Changing an antibody Fv against the PhiH1 repressor, round by round

The target was the PhiH1 repressor, possibly just one domain of it. Its site combined a charged helical surface with neighbouring strands and loops. All structures and binding effects here were computed, not measured, and may be mistaken.

Target sequence: MRLSGSWQSVWDDRILEWMRENEGTGTPKEVHDSGLVRVSRTQVGRRMKKLAENGLLTHVGNGAYVITDEGKAYLDEEYDAEEGVYINGSGPTEPSTSADAETNDV

Starting Fv: VH: QVQLVQSGAEVRKPGASVTVSCKTSGYTFTDSGMVWVRQAPGQGLEWMGVINPEKGHTYFAQKFKGRVTLTRDTSTSTVFMELSSLRSDDTAIYYCARNPRIQVGDAYVDILDFWGQGTLVTVSS VL: DIVMTQSPLSLPVTPGEAASISCRSSQSVVDEDGLNYLDWYLQKPGQSPQLLIYLASNRYTGVPHRFSGSGSGTEFTLKISRVEAEDVGVYYCMQSFAGGTFGQGTKVEIK

Predicted structure:
């Protein structure tokens, strides 16, 4: 079962699922026009903004969004959307000592 | 002193590909998106797509999906637009335009505040 | 896609006259906070486009106050209170709500 956040609404999962199936990208207009989300285009826009504020989408430009690795992980039950953390052992590779200039320097 | 400097004019035959570069200076490259816009001779402006340079995420107008690729090189602060399977009606001036996100009250808006000089791509047999 | 329709497409003016350009979108470009994602650009002869107005009514930095934008929803207007010779060129509206779509352009020229 997905670990949804208290900040989410019932339509958020369908938005994220559509985004993933649409090559990872979309606008609120495209999501609304798909017919999968039965709320106004304005409400879709509000939800996508909220998803981006919580790291499941990221903004590209001119109202376009991309589903993040966290958004995909959430859909795959690998990310806790309430706590904003990966479920243990499922996140991207953490920075570590390496053989090159990818040291702990930032 | 924001500058967007595009590569020079290109001539191609139908079916080929072309790459136009857009080298940036005067701002932090990863802080702003980059939009590509084209203008066929005697015609209006046509929005093609956008890249977020931090992670390379893109979004394209439906007309250009499958033929346009946007990439970037953060070490040189440069964006690249590749258009493939060229047709004669792809003859146009291609512009890059900086697409920063600015805050207006509690909201954000994306604008096209600085534009490159344009690159003429001519597709002829 | 959202279609942007400008009127007129050609606008000859006498220097010092006011000019008014209309832009209509096929769908609303207003978000839940009442912001209208409609921008105006000017392309002077032989130049790249330049931003004039964003969010329907906000003048971009350095844009003279003779330029003003208004409207909401699907109907927008750019006004130039007193046209100067440097204002000649093609004016484009663009929606920035769902990707981008430019209007056809309005050519402003001195008659």
């Amino acid at each position: 079962m997905r670990l949804s956040g208290s900040w989410q609404s019932v339509w958020d999962d369908r938005i994220l699922e559509w985004m993933r199936e649409n090559e990872g990208t979309g606008t609120p207009k495209e999501v609304h026009d798909s017919g999968l989300v039965r709320v106004s285009r304005t409400q879709v826009g509000r939800r996508m903004k909220k998803l981006a504020e919580n790291g499941l989408l990221t903004h590209v430009g001119n109202g376009a969004y991309v589903i993040t690795d966290e958004g995909k992980a959430y859909l795959d039950e690998e990310y806790d959307a309430e706590e904003g953390v990966y479920i243990n052992g499922s996140g991207p590779t953490e920075p570590s000592t390496s053989a090159d200039a990818e040291t702990n320097d930032v | 002193q924001v500058q967007l400097v595009q590569s020079g004019a290109e001539v191609r035959k139908p079916g080929a590909s072309v790459t136009v570069s857009c080298k940036t200076s005067g701002y932090t490259f990863t802080d702003s998106g980059m939009v590509w816009v084209r203008q066929a001779p005697g015609q209006g402006l046509e929005w093609m797509g956008v890249i977020n340079p931090e992670k390379g995420h893109t979004y394209f107008a439906q007309k250009f999906k499958g033929r346009v690729t946007l990439t970037r090189d953060t070490s040189t602060s440069t964006v690249f637009m590749e258009l493939s399977s060229l047709r004669s009606d792809d003859t146009a001036i291609y512009y890059c335009a900086r697409n920063p996100r600015i805050q207006v009250g509690d909201a954000y808006v994306d604008i096209l505040d600085f534009w490159g000089q344009g690159t003429l791509v001519t597709v002829s047999s | 896609d959202i279609v942007m329709t400008q009127s007129p497409l050609s606008l000859p003016v006498t220097p010092g006259e006011a000019a008014s350009i209309s832009c209509r979108s096929s769908q609303s470009v207003v978000d839940e906070d009442g912001l209208n994602y409609l921008d105006w650009y000017l392309q002077k002869p032989g130049q790249s486009p330049q931003l004039l107005i964003y969010l329907a009514s906000n003048r971009y930095t350095g844009v003279p106050h003779r330029f003003s934008g208004s409207g909401s929803g699907t109907e927008f207007t750019l006004k130039i209170s007193r046209v100067e010779a440097e204002d000649v060129g093609v004016y484009y509206c663009m929606q920035s709500f769902a990707g981008g779509t430019f209007g056809q352009g309005t050519k402003v020229e001195i008659k």

Numbering is sequential along each chain, not by an antibody scheme. Residues marked heavy or light belong to the binder, and all others to the target.

At the start, heavy CDR-H2 lay against the strand residues His59, Val60, Ala64 and Val66. Heavy CDR-H3 and light CDR-L3 met at the loop residue Asn62, while the light chain also reached Lys29, Arg41, Arg46 and Lys49 on the helices. The starting design served as the first lead.

Round 1. The pair heavy Tyr59→Asp + light Ala98→Val was predicted to underperform the current lead by a wide margin. No reliable pose emerged. Heavy Tyr59, in CDR-H2, had rested against Thr27, Glu30 and Ala64 and hydrogen-bonded to Glu30, while light Ala98, in CDR-L3, had touched Lys29. Aspartate would remove the ring and put a negative charge near Glu30, though the bulkier valine might also have interfered.

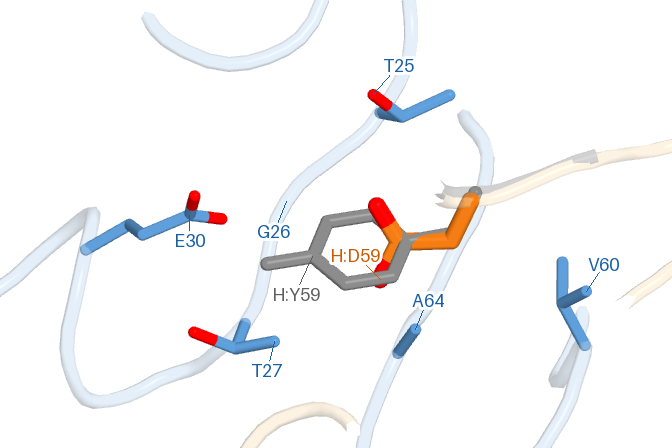
Heavy Tyr59→Asp overlaid on the earlier pose near Thr27, Glu30 and Ala64, with the old side chain gray, the new one orange and target residues blue. Throughout, dashed lines are the polar contacts of just the one model drawn; a bond that most other predictions lack is treated as absent in the text.

Round 2. The binder bearing heavy Tyr59→Leu + heavy Asp110→His + light Gln27→Trp was predicted to stick far less well than the current lead. Its placement was uncertain. Heavy Asp110, in CDR-H3, had hydrogen-bonded to His59 and the Asn62 backbone, whereas light Gln27, in CDR-L1, had only grazed Lys29. Leucine could not replace the tyrosine's hydrogen bond, and histidine gave up a compact acid, but the effects could not be separated.

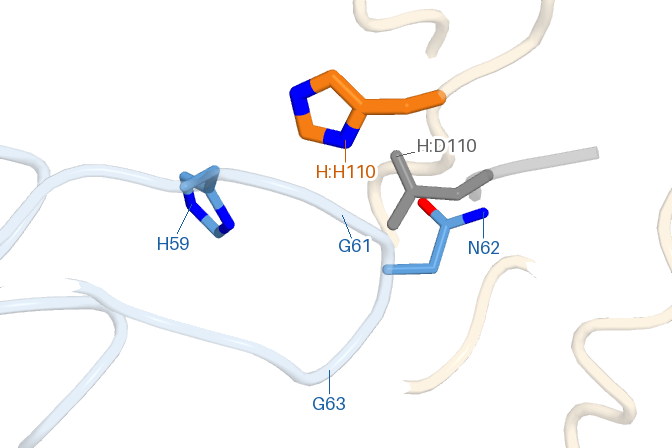
Heavy Asp110→His beside His59, Gly61 and Asn62.

Round 3. With heavy Tyr59→Phe + light Gly99→Lys, the predicted hold on the target loosened. Phenylalanine lay against Thr25, Thr27 and Ala64 but, lacking a hydroxyl, lost the bond to Glu30. Light Gly99, in CDR-L3, had used its backbone to hydrogen-bond with both the backbone and side chain of Asn62, which lysine merely brushed. Gains elsewhere, including a salt bridge from heavy Lys65 to Glu23, apparently did not compensate.

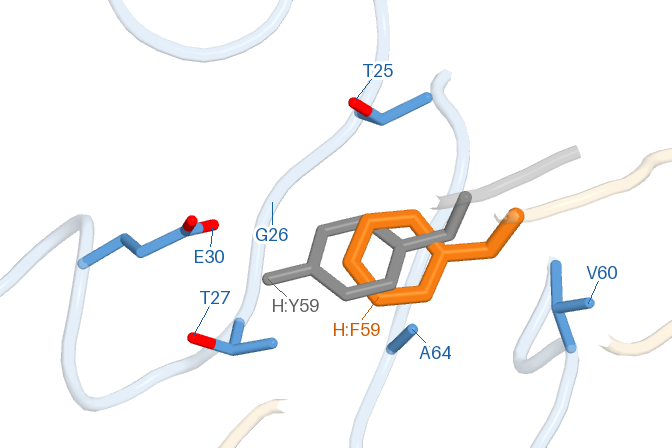
Heavy Tyr59→Phe among Thr25, Thr27, Glu30 and Ala64.

Round 4. The heavy Tyr59→Pro + light Glu32→Asn variant was expected to bind far less avidly than the current lead. It had no dependable pose. Proline removed the aromatic ring and could have distorted the CDR-H2 backbone. Light Glu32, in CDR-L1, had lain against Arg46, where a shorter, neutral asparagine would offer less electrostatic attraction.

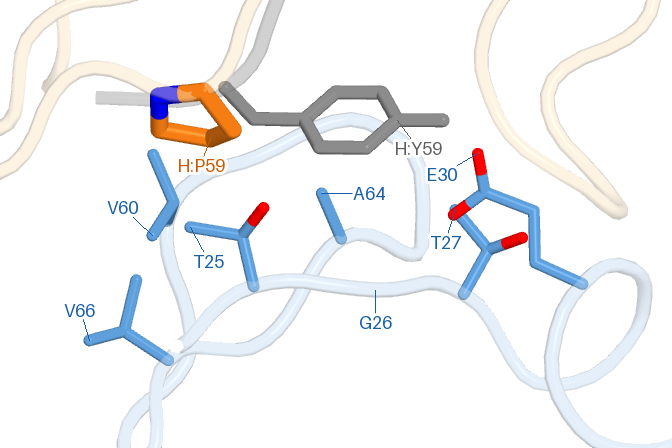
Heavy Tyr59→Pro overlaid on the earlier pose near Thr27, Glu30 and Ala64.

Round 5. The set light Ser28→Ala + light Glu32→Arg ranked far below the current lead in predicted binding. Again the pose was unresolved. Light Ser28, in CDR-L1, had made no lasting contact, so the charge reversal was the likelier cause: arginine would face a helix already carrying positive Arg46 and Lys49.

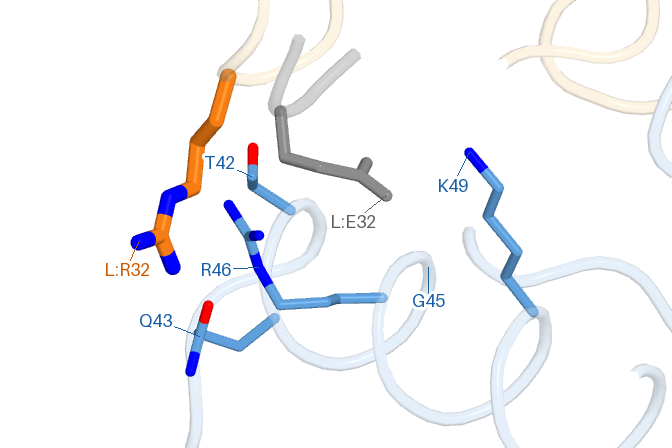
Light Glu32→Arg overlaid on the earlier pose near Thr42, Arg46 and Lys49.

Round 6. The binder bearing heavy Ile51→Lys + heavy Asp110→Asn + light Ser96→Asp was modelled as sticking less well than the current lead. It adopted a different pose. Heavy position 51, in CDR-H2, lost its faint touch on Val60, and heavy Asn110 reached Asn62 through its own backbone but not His59. Light Asp96, in CDR-L3, hydrogen-bonded to Asn62 where serine had only skimmed it. Those new bonds came within a rearranged interface and brought no net gain.

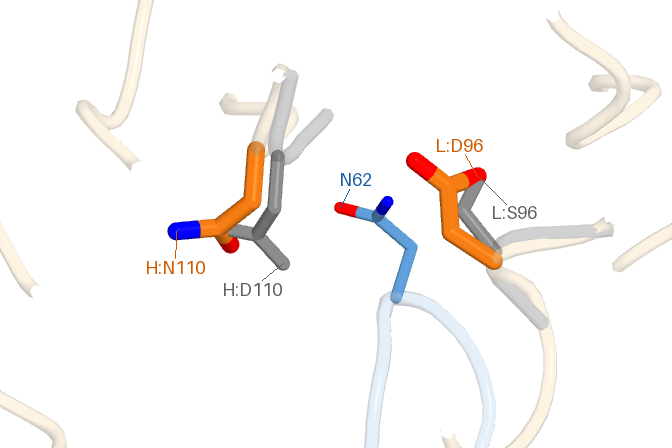
Heavy Asp110→Asn + light Ser96→Asp near Asn62, with the old binder overlaid on the new pose.

Round 7. With heavy Asp110→Lys + light Gly99→Pro, the computed hold weakened. Lysine kept a link to Asn62 through its backbone but lost His59. Proline, which has no backbone NH to donate, lay against Val60 instead of bonding to Asn62. The pose shifted, bringing light Tyr37 and light Ser96 onto Asn62 but breaking the contacts of heavy Trp47 with Asn62, heavy Arg101 with His59 and light Phe97 with Arg41.

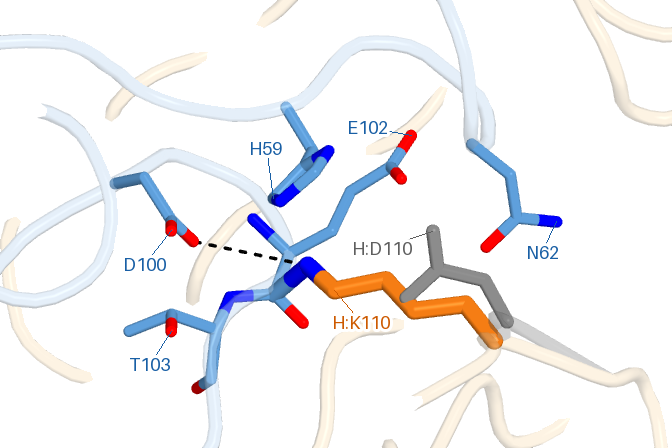
Heavy Asp110→Lys near the target's His59, Asn62 and Glu102, with the old binder overlaid on the new pose.

Round 8. The heavy Arg101→Lys + heavy Asp106→Glu + light Phe97→Tyr variant was predicted to bind more avidly than the current lead. In CDR-H3, heavy Lys101 still rested on His59. Heavy Asp106 had hardly reached Lys49, whereas the longer glutamate formed a salt bridge with Arg46. Light Tyr97, in CDR-L3, kept the ring against Arg41 and added Lys29. Better reach toward basic residues plausibly helped, although no mutation could be credited alone. All three were carried forward.

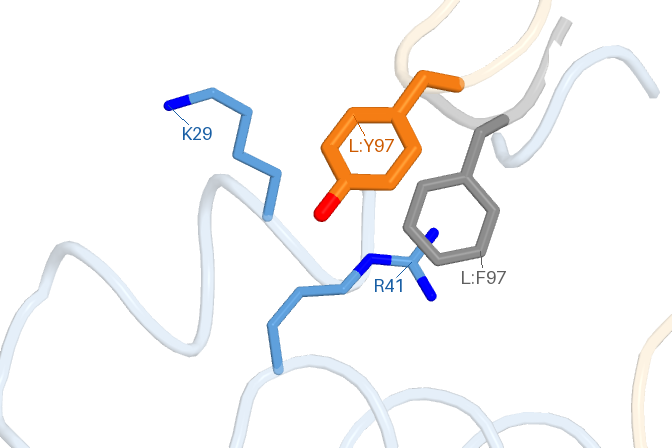
Light Phe97→Tyr beside Lys29 and Arg41.

Round 9. The pair heavy Asp110→Asn + light Asp33→Asn was predicted to fall far short of the current lead. Heavy Asn110 still bonded to the Asn62 backbone but lost His59. Light Asp33, in CDR-L1, had formed a salt bridge with Arg46 in this lead, and its replacement made no stable contact. Since the mutations nearly preserved shape, the lost negative charges probably mattered.

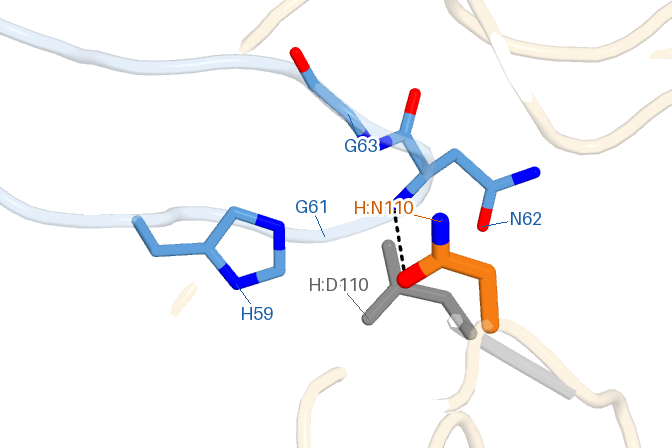
Heavy Asp110→Asn beside His59, Gly61 and Asn62.

Round 10. The binder bearing light Gly99→Met + light Gly100→Gln was expected to stick less well than the current lead. Light Gln100 hydrogen-bonded to Asn62, which the glycine had only grazed. However, light Met99 lost the backbone bonds to Asn62, and heavy Asn99 also let go of it. As in rounds 3 and 7, replacing light Gly99 seemed to spoil a close backbone fit.

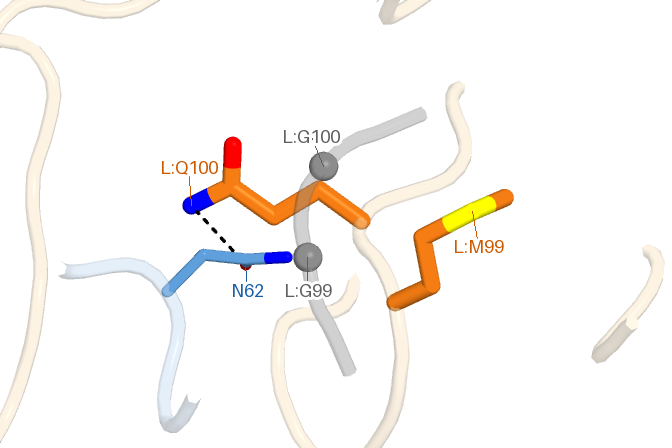
Light Gly99→Met + light Gly100→Gln beside Asn62.

Round 11. With heavy Lys101→Arg alone, the predicted hold loosened sharply. The restored arginine kept the contact with His59 and added a hydrogen bond, so its own contacts did not explain the result. Elsewhere, light Glu32 lost its interactions with Ser40 and Thr42, suggesting that a local gain had come at a cost across the interface.

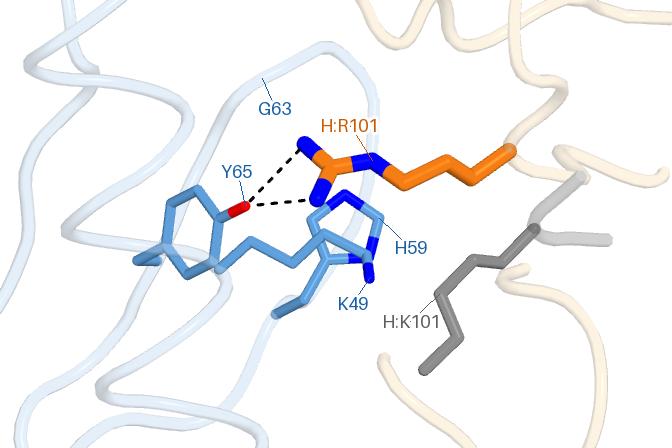
Heavy Lys101→Arg near Lys49, His59 and Tyr65.

Round 12. The heavy Thr58→Ser + heavy Glu106→Gln + light Asp33→Val variant was likely, by prediction, to bind less avidly than the current lead. Heavy Ser58, in CDR-H2, remained as peripheral as the threonine. Heavy Gln106 still lay against Arg46 and light Val33 touched Thr42, but neither neutral residue could keep its predecessor's salt bridge to Arg46. The bond from heavy Asp110 to His59 also disappeared. Packing seemed a poor substitute for charge here.

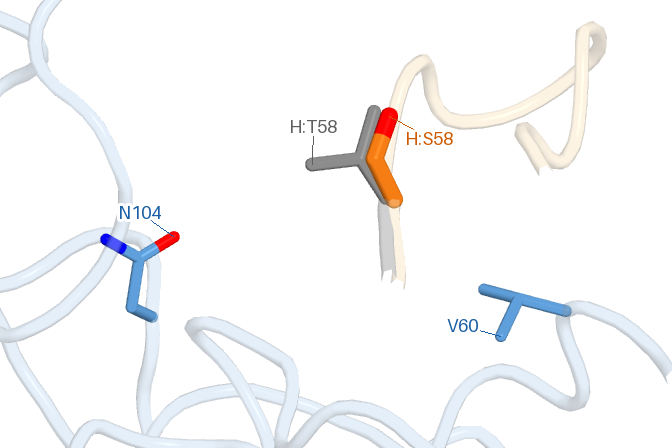
Heavy Thr58→Ser with the target's Val60 and Asn104.

Round 13. The single mutation heavy Pro100→Leu was predicted to outperform the current lead. Neither residue made lasting contact with the target, so the effect was presumably indirect, perhaps through freeing the CDR-H3 backbone from proline's constraint. The pose shifted: the backbones of light Ser28 and light Val30 bonded to Arg41, and heavy Tyr59 packed against Glu30, while heavy Val50 left Val60 and Gly61. The leucine was carried forward.

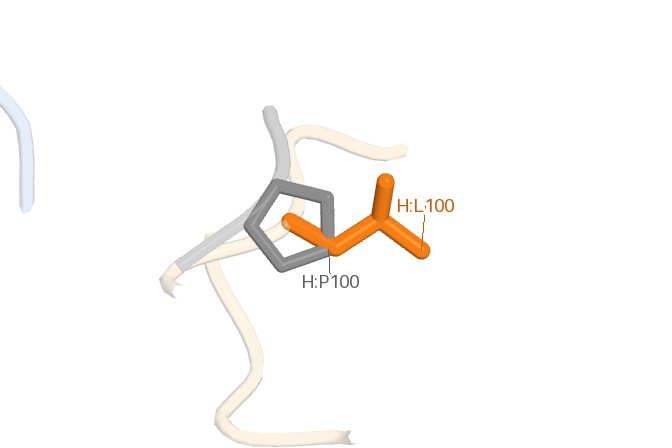
Heavy Pro100→Leu, with the old binder overlaid on the new pose and no target residue close enough to draw.

Round 14. The binder bearing heavy Lys101→Arg + light Asp31→Asn was predicted to stick better than the current lead. In the shifted pose heavy Lys101 had no stable contact, whereas arginine lay against His59 and hydrogen-bonded to it. Light position 31, in CDR-L1, stayed clear of the target before and after. The contrast with round 11 suggested that arginine's value depended on context, whether the new leucine, the accompanying asparagine or both. Both mutations were kept.

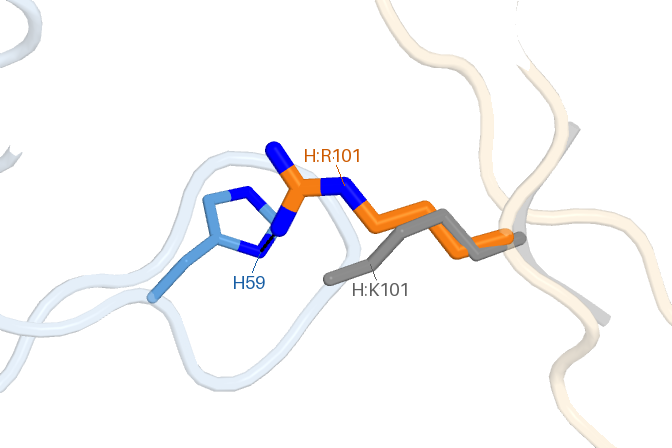
Heavy Lys101→Arg beside His59.

Round 15. With heavy His57→Arg + light Gly99→His, the modelled hold slackened greatly. No trustworthy pose was found. Heavy His57, in CDR-H2, had rested on Val66, a nonpolar surface that might not suit a long, charged arginine. A histidine at light position 99 could also have crowded the backbone pairing with Asn62.

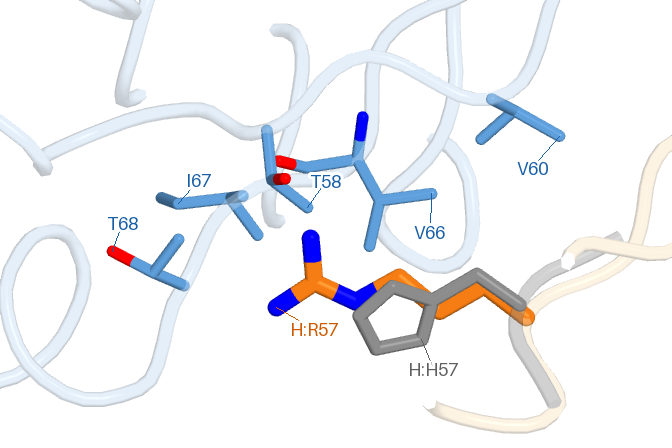
Heavy His57→Arg overlaid on the earlier pose near Thr58, Val60 and Val66.

Round 16. The heavy Tyr59→Phe + light Glu32→Arg variant was predicted to bind far less avidly than the current lead. It too lacked a reliable pose. Phenylalanine removed the hydroxyl that had bonded to Glu30, and light Glu32 had been nestled against Thr42, Gly45 and Arg46, where arginine would risk repulsion. Both mutations had appeared in earlier weaker variants, but never alone.

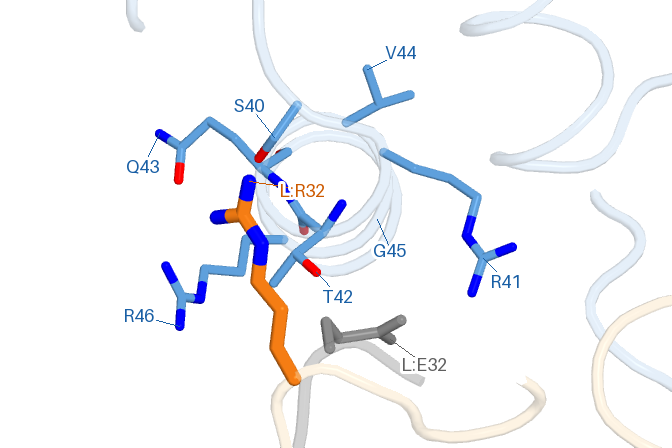
Light Glu32→Arg overlaid on the earlier pose near Thr42, Gly45 and Arg46.

The best design overall came from round 14, with a confidently modelled interface and predicted binding far better than the start. It carried heavy Pro100→Leu + heavy Asp106→Glu + light Asp31→Asn + light Phe97→Tyr, with heavy position 101 back at arginine.

Final Fv: VH: QVQLVQSGAEVRKPGASVTVSCKTSGYTFTDSGMVWVRQAPGQGLEWMGVINPEKGHTYFAQKFKGRVTLTRDTSTSTVFMELSSLRSDDTAIYYCARNLRIQVGEAYVDILDFWGQGTLVTVSS VL: DIVMTQSPLSLPVTPGEAASISCRSSQSVVNEDGLNYLDWYLQKPGQSPQLLIYLASNRYTGVPHRFSGSGSGTEFTLKISRVEAEDVGVYYCMQSYAGGTFGQGTKVEIK

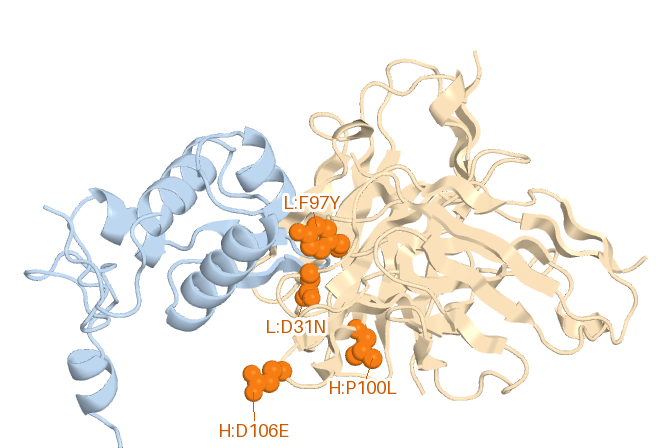
The whole final complex, with the target pale blue, the binder pale orange and side chains differing from the start as orange spheres.

What did this target want from a binder? Around the Asn62 loop, the predictions favored glycine at light 99 for close backbone bonding and aspartate at heavy 110. Toward Thr27, Glu30 and Ala64, they favored tyrosine at heavy 59, supplying both a ring and a hydroxyl, with heavy His57 nearby on Val66.

Along the basic helix, they favored acids at light 32, light 33 and heavy 106. Partners varied with the pose: in the final model light Asp33 paired with Lys49, which heavy Glu106 reached through its backbone. Light Tyr97 offered Arg41 both packing and a hydrogen bond. In CDR-H3, leucine was preferred to proline at heavy 100, and arginine at heavy 101 suited His59 only alongside that leucine and light Asn31.

The predictions argued against neutralizing or reversing those acids, replacing heavy Tyr59, or giving light 99 a side chain, though each of these was tested only with other mutations. They also warned against judging a mutation by a new hydrogen bond without checking what the rest of the interface lost.